The surface this binder covers is a stretch of strands and loops on a lipoyl-binding domain-containing protein from Vagococcus, where exposed hydrophobic side chains lie among acidic ones. The binder, a helical miniprotein of 84 residues, meets it with its second and third helices.

Target sequence: MKKINNNQLWIKKINDTYRIGLTNVGQDDFGSVTFVMLPKIGDVLEKNDTFAELEAEKAVTELVMPCKGTVCEVNPAVVKEASALDNPVEEEAWLISISDVSEEELSALA

Starting design: SITDEIIAAMSKEEKEELREIASKIITIIKSIQKGLRKLYHQVKAKIAKNGTPELEEKAARIYDILFILEPILNNVQRIKRKAS

Structure prediction before any mutation:
């Protein structure tokens, strides 16, 4: 669908929500993930709020919201085991889904 | 929000001071998070060798503290951005 954050993340519309995950580029840039912190379902996050903290072996990366949204899903596989984010199938390496997103605002993103 | 209105009314000098204070707080929170993640990994390693209910509880408590710190960090980071 759309690549954001220097092609490190993808954002894809699924029904009435948007899902954000790691591209293979992002996975390569961050390295193997050993810890992840995701937000709570129901959290309302503003543009540029941190929605995820990823601890790779040597660095911590903060991933920020591309736009305002309400967290409606978090990936249960990632919550159970951070290494789920190392899955080479990009669709499986997702982090959160958000609702209440302005499609006009999102489409304006380059 | 009322926070946005308060920050918007601040002078340039007041905003600069707020950004400096927020930066110090962010550094402290991140240092705490780093220490807790290290402890969390150490406890998980012990669980892998010989897990007990007590060790599982300890890991859960560390995780809960990290989870509580996230919205606090996010709020301070938001304050810093608004004071730009």
């Amino acid at each position: 669908m759309k690549k954001i954050n220097n092609n490190q993340l993808w954002i894809k519309k699924i029904n009435d929500t948007y899902r954000i995950g790691l591209t293979n580029v992002g996975q390569d840039d961050f390295g193997s993930v050993t810890f992840v912190m995701l937000p709570k379902i129901g959290d309302v996050l503003e543009k540029n709020d941190t929605f995820a903290e990823l601890e790779a072996e040597k660095a911590v990366t903060e991933l920020v919201m591309p736009c305002k949204g309400t967290v409606c899903e978090v990936n249960p596989a990632v919550v159970k085991e951070a290494s789920a984010l190392d899955n080479p199938v990009e669709e499986e390496a997702w982090l959160i889904s958000i609702s209440d997103v302005s499609e006009e605002e999102l489409s304006a993103l380059a | 929000s009322i926070t946005d209105e308060i920050i918007a009314a601040m002078s340039k000098e007041e905003k600069e001071e707020l950004r400096e204070i927020a930066s110090k707080i962010i550094t402290i929170i991140k240092s705490i998070q780093k220490g807790l993640r290290k402890l969390y990994h150490q406890v998980k390693a012990k669980i892998a060798k010989n897990g007990t209910p007590e060790l599982e509880e300890k890991a859960a408590r560390i995780y809960d503290i990290l989870f509580i710190l996230e919205p606090i960090l996010n709020n301070v980071q938001r304050i810093k951005r608004k004071a730009s």

Every structure and every change in binding described here is computed, not measured. Each step makes one swap in the incumbent, the best design so far.

The first step is Q77→E in the binder's third helix, where Q77 hydrogen-bonds to the target's T50 and E62. How does the variant fare against the starting design?

It is predicted to fare worse. Both hydrogen bonds go, and the new carboxylate sits near the target's E62, which probably repels it. Binder R37 gains a salt bridge to target E53 and binder F67 reaches target P39, but these evidently do not compensate. Q77 stays.

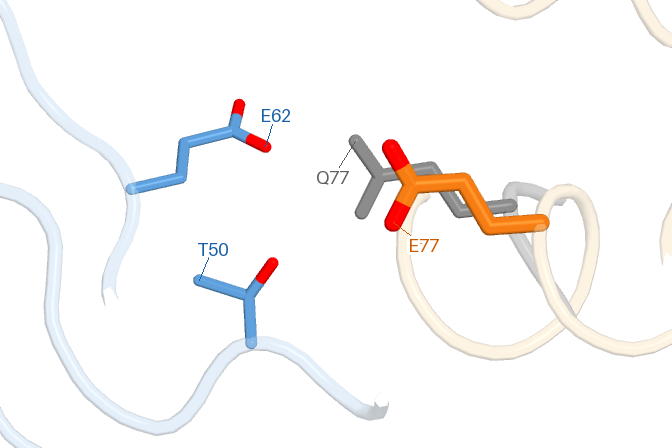
Q77→E is shown with the old side chain in gray, the new one in orange and the target's T50 and E62 in blue. Throughout, dashed lines are the polar contacts of just the one model drawn; a bond that most other predictions lack is treated as absent in the text.

Near the end of that helix, binder R81 rests against the target's N48, hydrogen-bonds to its backbone and forms a salt bridge with D49. Is the R81→P variant at least as good as the incumbent?

No, it falls far short in the prediction, and no reliable placement on the target emerges. Proline cannot supply arginine's polar contacts and lacks the backbone NH a helix uses, so both lost contacts and a distorted helix are plausible causes.

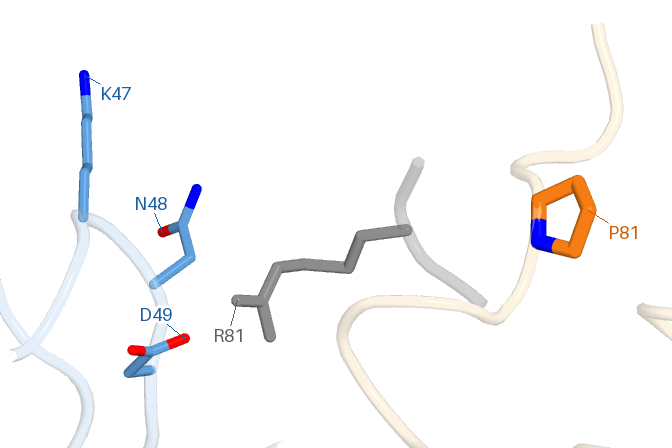
R81→P is shown with the variant laid onto the earlier design's pose, beside target K47, N48 and D49.

Binder N74, also in the third helix, lies against the target's D49 and hydrogen-bonds to the backbone of T50. Is there any binding benefit from N74→R?

Yes, a large predicted benefit. Arginine gives up the backbone bond but still touches D49, and it reaches the target's L45 and forms a salt bridge with D43. A long, positive side chain seems well suited to this acidic edge. Elsewhere, target E53 pairs with binder R37 and loses its packing against binder E70. R74 is carried forward in the new incumbent.

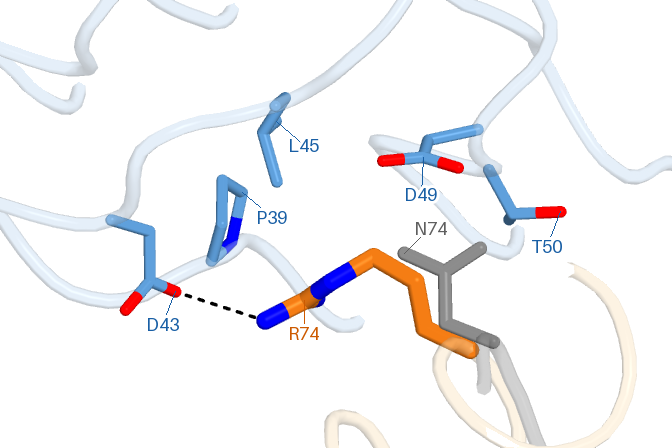
N74→R is shown among target P39, D43, L45, D49 and T50.

F67, in the binder's third helix, leans on the target's M37 and K40. Does F67→Y raise, lower or preserve binding?

It lowers predicted binding, so F67 stays. Tyrosine touches the same residues, which leaves the loss unexplained by the contacts.

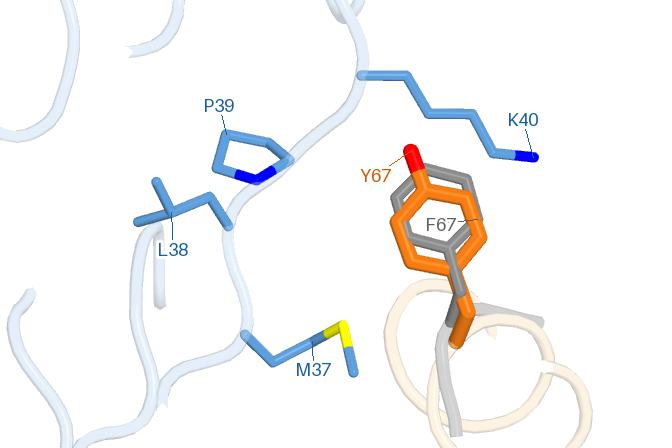
F67→Y is shown beside target M37, L38, P39 and K40.

In the second helix, binder H41 sits against the target's T34 and hydrogen-bonds to E55. Where does the H41→Q variant stand relative to the incumbent?

Far behind it, as modelled. Glutamine bonds to the backbone of T34 but loses both of histidine's interactions, while binder E70 regains contact with target E53. A flexible amide may be a poor substitute for a ring that packs and hydrogen-bonds at once.

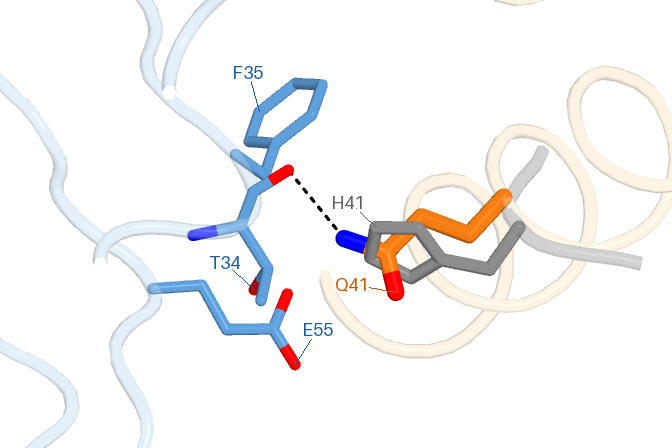
H41→Q is shown with target T34, F35 and E55.

The incumbent's R74 pairs with the target's D43 and lies along L45 and D49. How does the R74→Q variant fare by comparison?

It is predicted to fare far worse. Its position on the target is too uncertain for contacts to be read. Glutamine, like the original asparagine, is neutral and shorter than arginine, which suggests that charge and reach matter here.

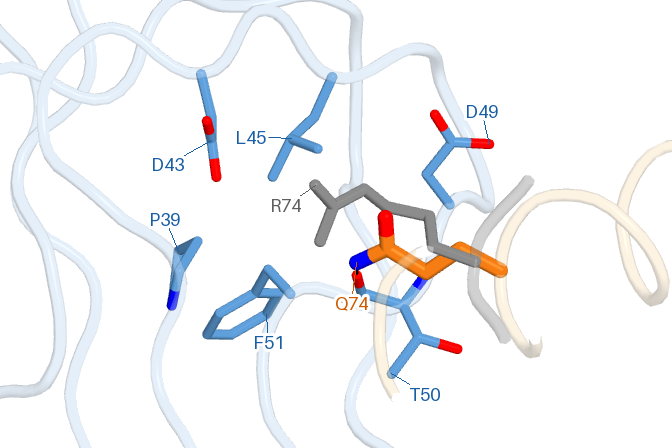
R74→Q is shown near target D43, L45, D49 and T50.

The step H41→V replaces the binder ring that touches the target's T34 and bonds to E55. Does the variant at least match the incumbent?

No, its computed binding falls far short. Valine makes no lasting contact with the target, probably because it is short and its side chain cannot hydrogen-bond. Binder R37 also stops packing against target E55, and binder Q77 loses its bond to target T50, although binder E70 regains contact with target E53.

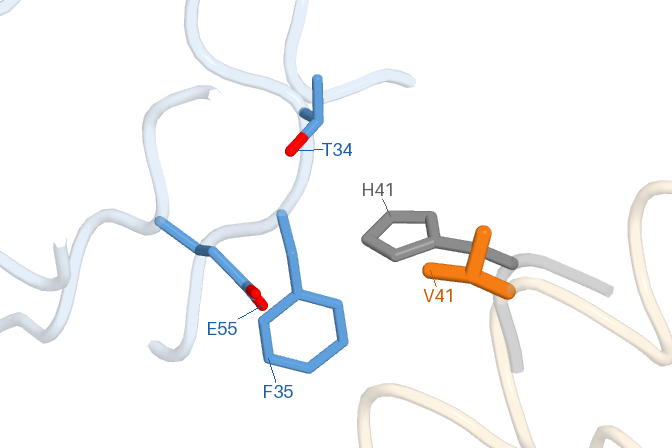
H41→V is shown beside target T34, F35 and E55.

Binder L73, in the third helix, only grazes the target's E62. Does L73→V bring any binding benefit?

Neither benefit nor harm is predicted. Valine has no persistent target contact, and binder K30 picks up a salt bridge to target E53. The position seems peripheral enough to tolerate a smaller side chain, but without a gain the incumbent keeps L73.

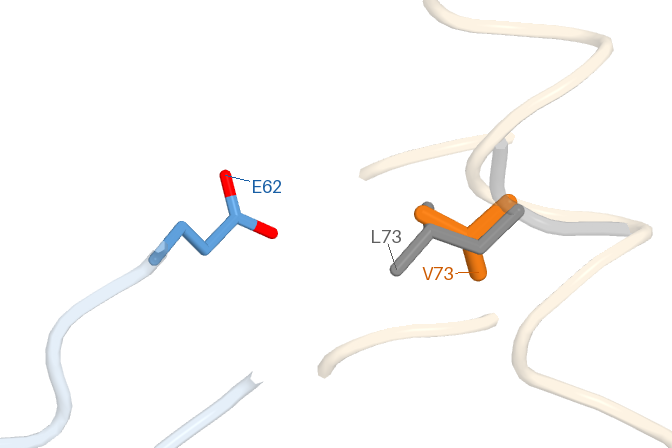
L73→V is shown near target E62.

H41→N puts a short amide where the binder's histidine meets the target's T34 and E55. Is binding raised, lowered or preserved?

It is lowered sharply in the prediction. Asparagine keeps a hydrogen bond to E55 but not the packing against T34. As with valine, binder R37 loses its packing against target E55, and binder Q77 its bond to target T50. The hydrogen bond alone appears insufficient: glutamine, valine and asparagine all miss histidine's combination of packing and bonding.

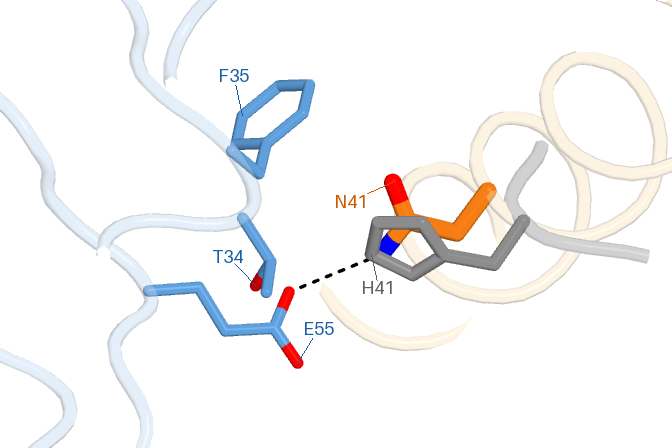
H41→N is shown with target T34, F35 and E55.

Binder L66, in the third helix, rests on the target's F35. Where does L66→K place the design relative to the incumbent?

Far behind in predicted binding. Lysine still touches F35 and adds contact with the target's M37 and a salt bridge to E53, while binder Q77 loses its bond to target T50. The contacts alone do not account for so large a drop. One possibility is the cost of drawing a polar group out of water beside a hydrophobic patch.

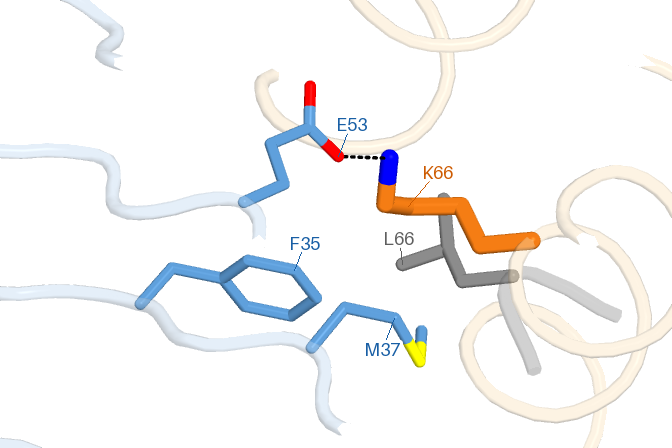
L66→K is shown beside target F35, M37 and E53.

K30, in the binder's second helix, forms a salt bridge with the target's E62. How does the K30→A variant fare against the incumbent?

Far worse, by prediction. Alanine holds no contact with the target, and target E53 trades its salt bridge with binder R37 for packing against binder E70. Removing a positive charge that faces this acidic surface is the likely cost.

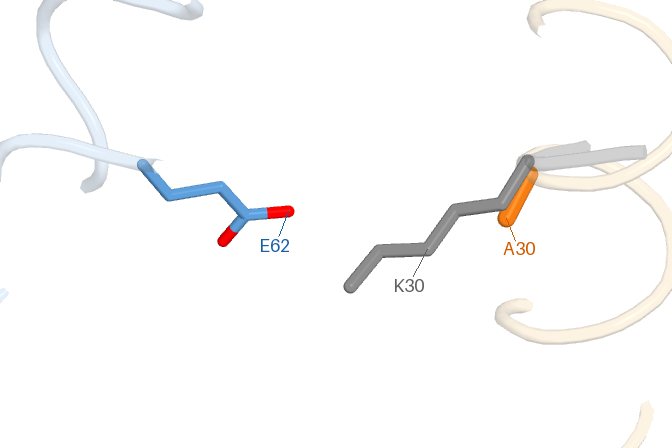
K30→A is shown opposite target E62.

Binder E70, in the third helix, touches the target's M37 and lies close to the similarly charged E53. Is there any binding benefit from E70→F?

Yes, the predicted benefit is large. The ring settles against the target's M37, L38, P39, T50, F51, A52 and E53. Binder R74 gains a hydrogen bond to the backbone of target T50, while binder R37 loses its salt bridge to target E53. The swap probably both relieves repulsion and fills a hollow with nonpolar surface. The incumbent now carries F70 along with R74.

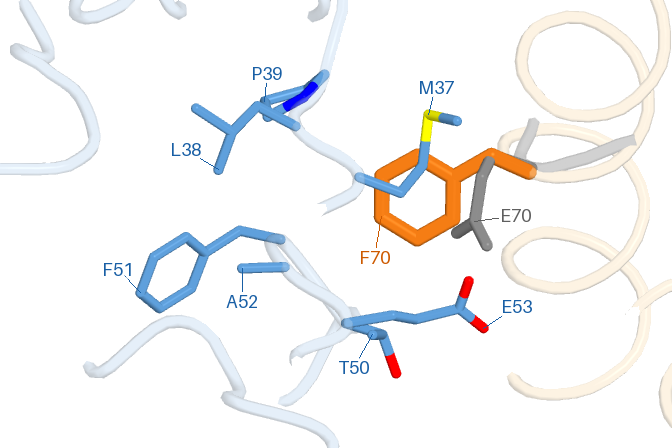
E70→F is shown among target M37, L38, P39, T50, F51, A52 and E53.

The binder's F70 spans the target's M37 to P39 and T50 to E53. Is the F70→R variant at least as good as this incumbent?

No, it is expected to fall far short. Arginine touches M37, bonds to the backbone of F51 and pairs with E53, but the broad packing is gone. Binder R74 and Q77 lose their bonds to target T50, though binder R78 gains contacts with target V44 and D49. A complementary charge apparently cannot replace the ring's fit.

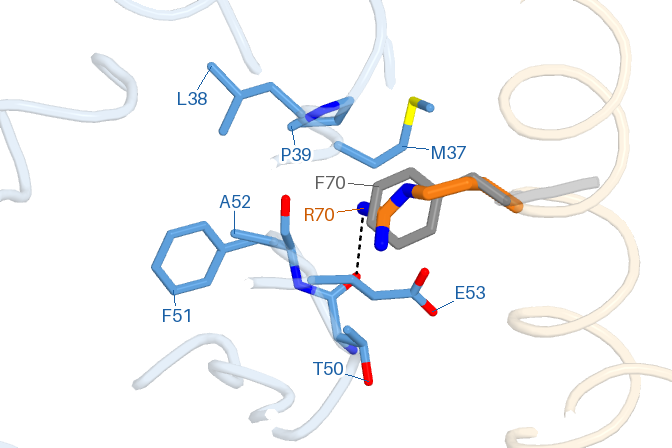
F70→R is shown with target M37, P39, T50, F51 and E53.

With F70 now beside it, binder F67 contacts the target's M37, P39 and K40. In this setting, does F67→Y raise, lower or preserve binding?

It roughly preserves predicted binding, and F67 stays. Tyrosine keeps M37 and K40 but loses P39. The same swap is harmful in the design with E70, so its cost may depend on its neighbors, but in neither setting does the hydroxyl help.

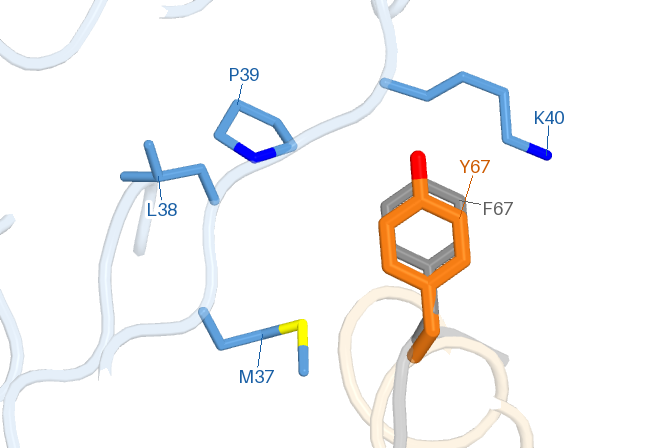
F67→Y is shown against target M37, L38, P39 and K40.

L66→W replaces the binder leucine that lies on the target's F35. Where does this variant stand relative to the incumbent?

Far behind, as computed. Tryptophan touches the target's F35 and M37 and hydrogen-bonds to E53, so again the contacts fail to explain the loss. Both lysine and tryptophan are longer than leucine and carry a polar nitrogen, which suggests that this site prefers something compact and wholly nonpolar.

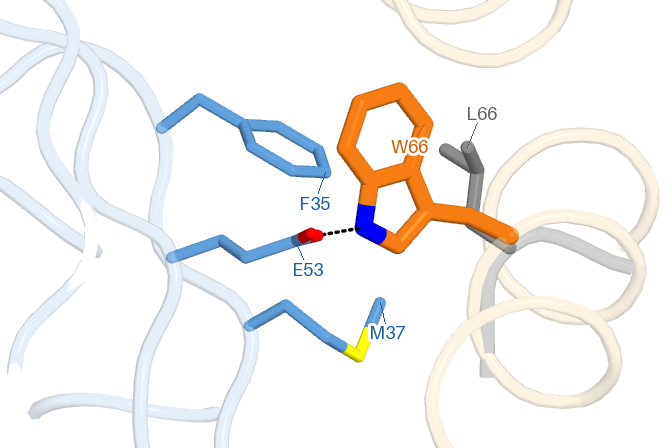
L66→W is shown beside target F35, M37 and E53.

F70→N puts a small amide in place of the binder ring that lies between the target's M37 to P39 and T50 to E53 segments. How does the variant fare?

It is predicted to fare worse than the incumbent. Asparagine touches only M37, and binder R74 loses its bond to the backbone of target T50. Since asparagine is neutral too, the advantage of phenylalanine probably comes from packing as well as from removing the original negative charge.

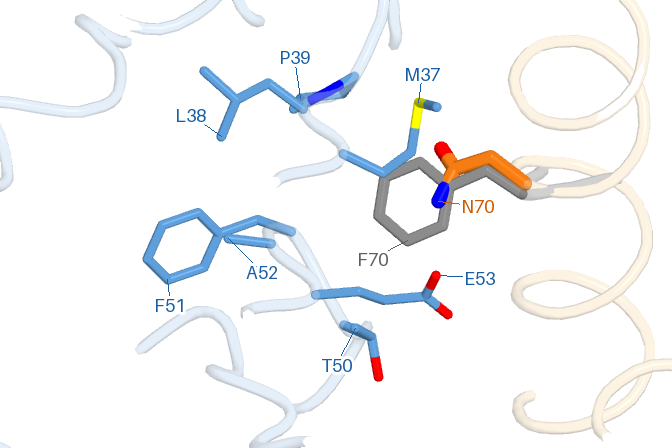
F70→N is shown among target M37, P39, T50, F51 and E53.

Binder Y63, in the third helix, lies against the target's F35 and M37. Does Y63→F offer any binding benefit?

The prediction shows no benefit and no harm. Phenylalanine keeps the same contacts, suggesting that the ring does the work and the hydroxyl is dispensable. Y63 is retained.

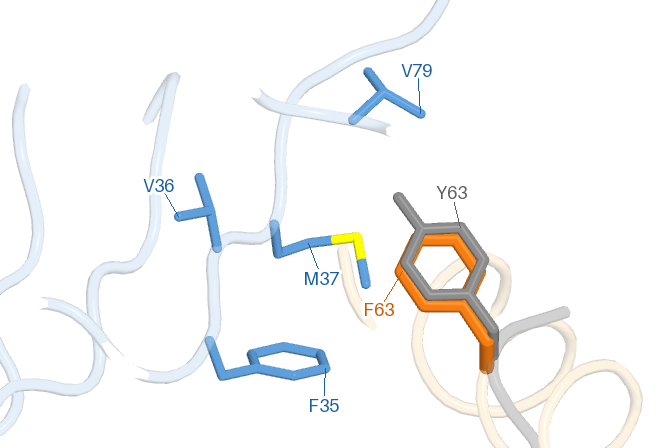
Y63→F is shown with target F35, V36, M37 and V79.

The best design overall is N74→R + E70→F. It is predicted to bind far better than the starting design, and its interface is modelled with confidence.

Final design: SITDEIIAAMSKEEKEELREIASKIITIIKSIQKGLRKLYHQVKAKIAKNGTPELEEKAARIYDILFILFPILRNVQRIKRKAS

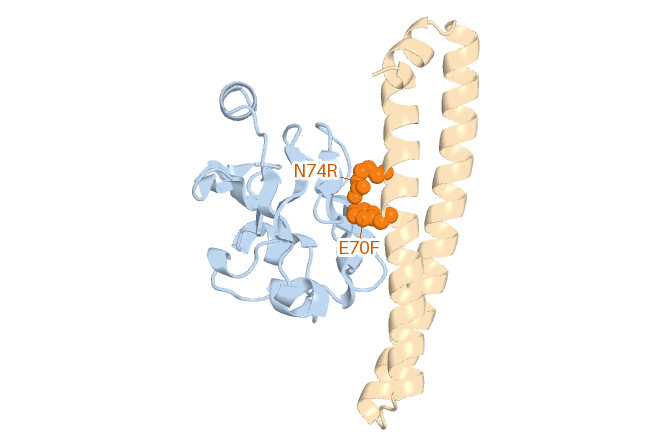
The whole final complex is shown with the target in pale blue, the binder in pale orange and the side chains changed by N74→R + E70→F as orange spheres.

For this target, the predictions favor a nonpolar center surrounded by positive charges and hydrogen bonds. At the center, binder F70 fits between the target's M37 to P39 and T50 to E53, while binder Y63, L66 and F67 cover the patch around target F35 and M37. Phenylalanine is the preferred residue tried at 70, and compact leucine at 66. Either tyrosine or phenylalanine serves at 63, phenylalanine is the safer choice at 67, and peripheral position 73 accepts leucine or valine.

Around that center, the predictions favor long, basic side chains, with binder K30 facing target E62 and R74 reaching target D43. Binder R37, R78, R81 and K82 also form modelled salt bridges, though no swap isolates their worth. Histidine is favored at binder position 41, against target T34 and E55, and glutamine at 77, against target T50 and E62.

The changes to avoid, by these predictions, are acids at binder positions 70 and 77, loss of the positive charge at 30 or 74, proline at 81, and longer or more polar side chains at 66 and 70, even when they add a salt bridge or hydrogen bond.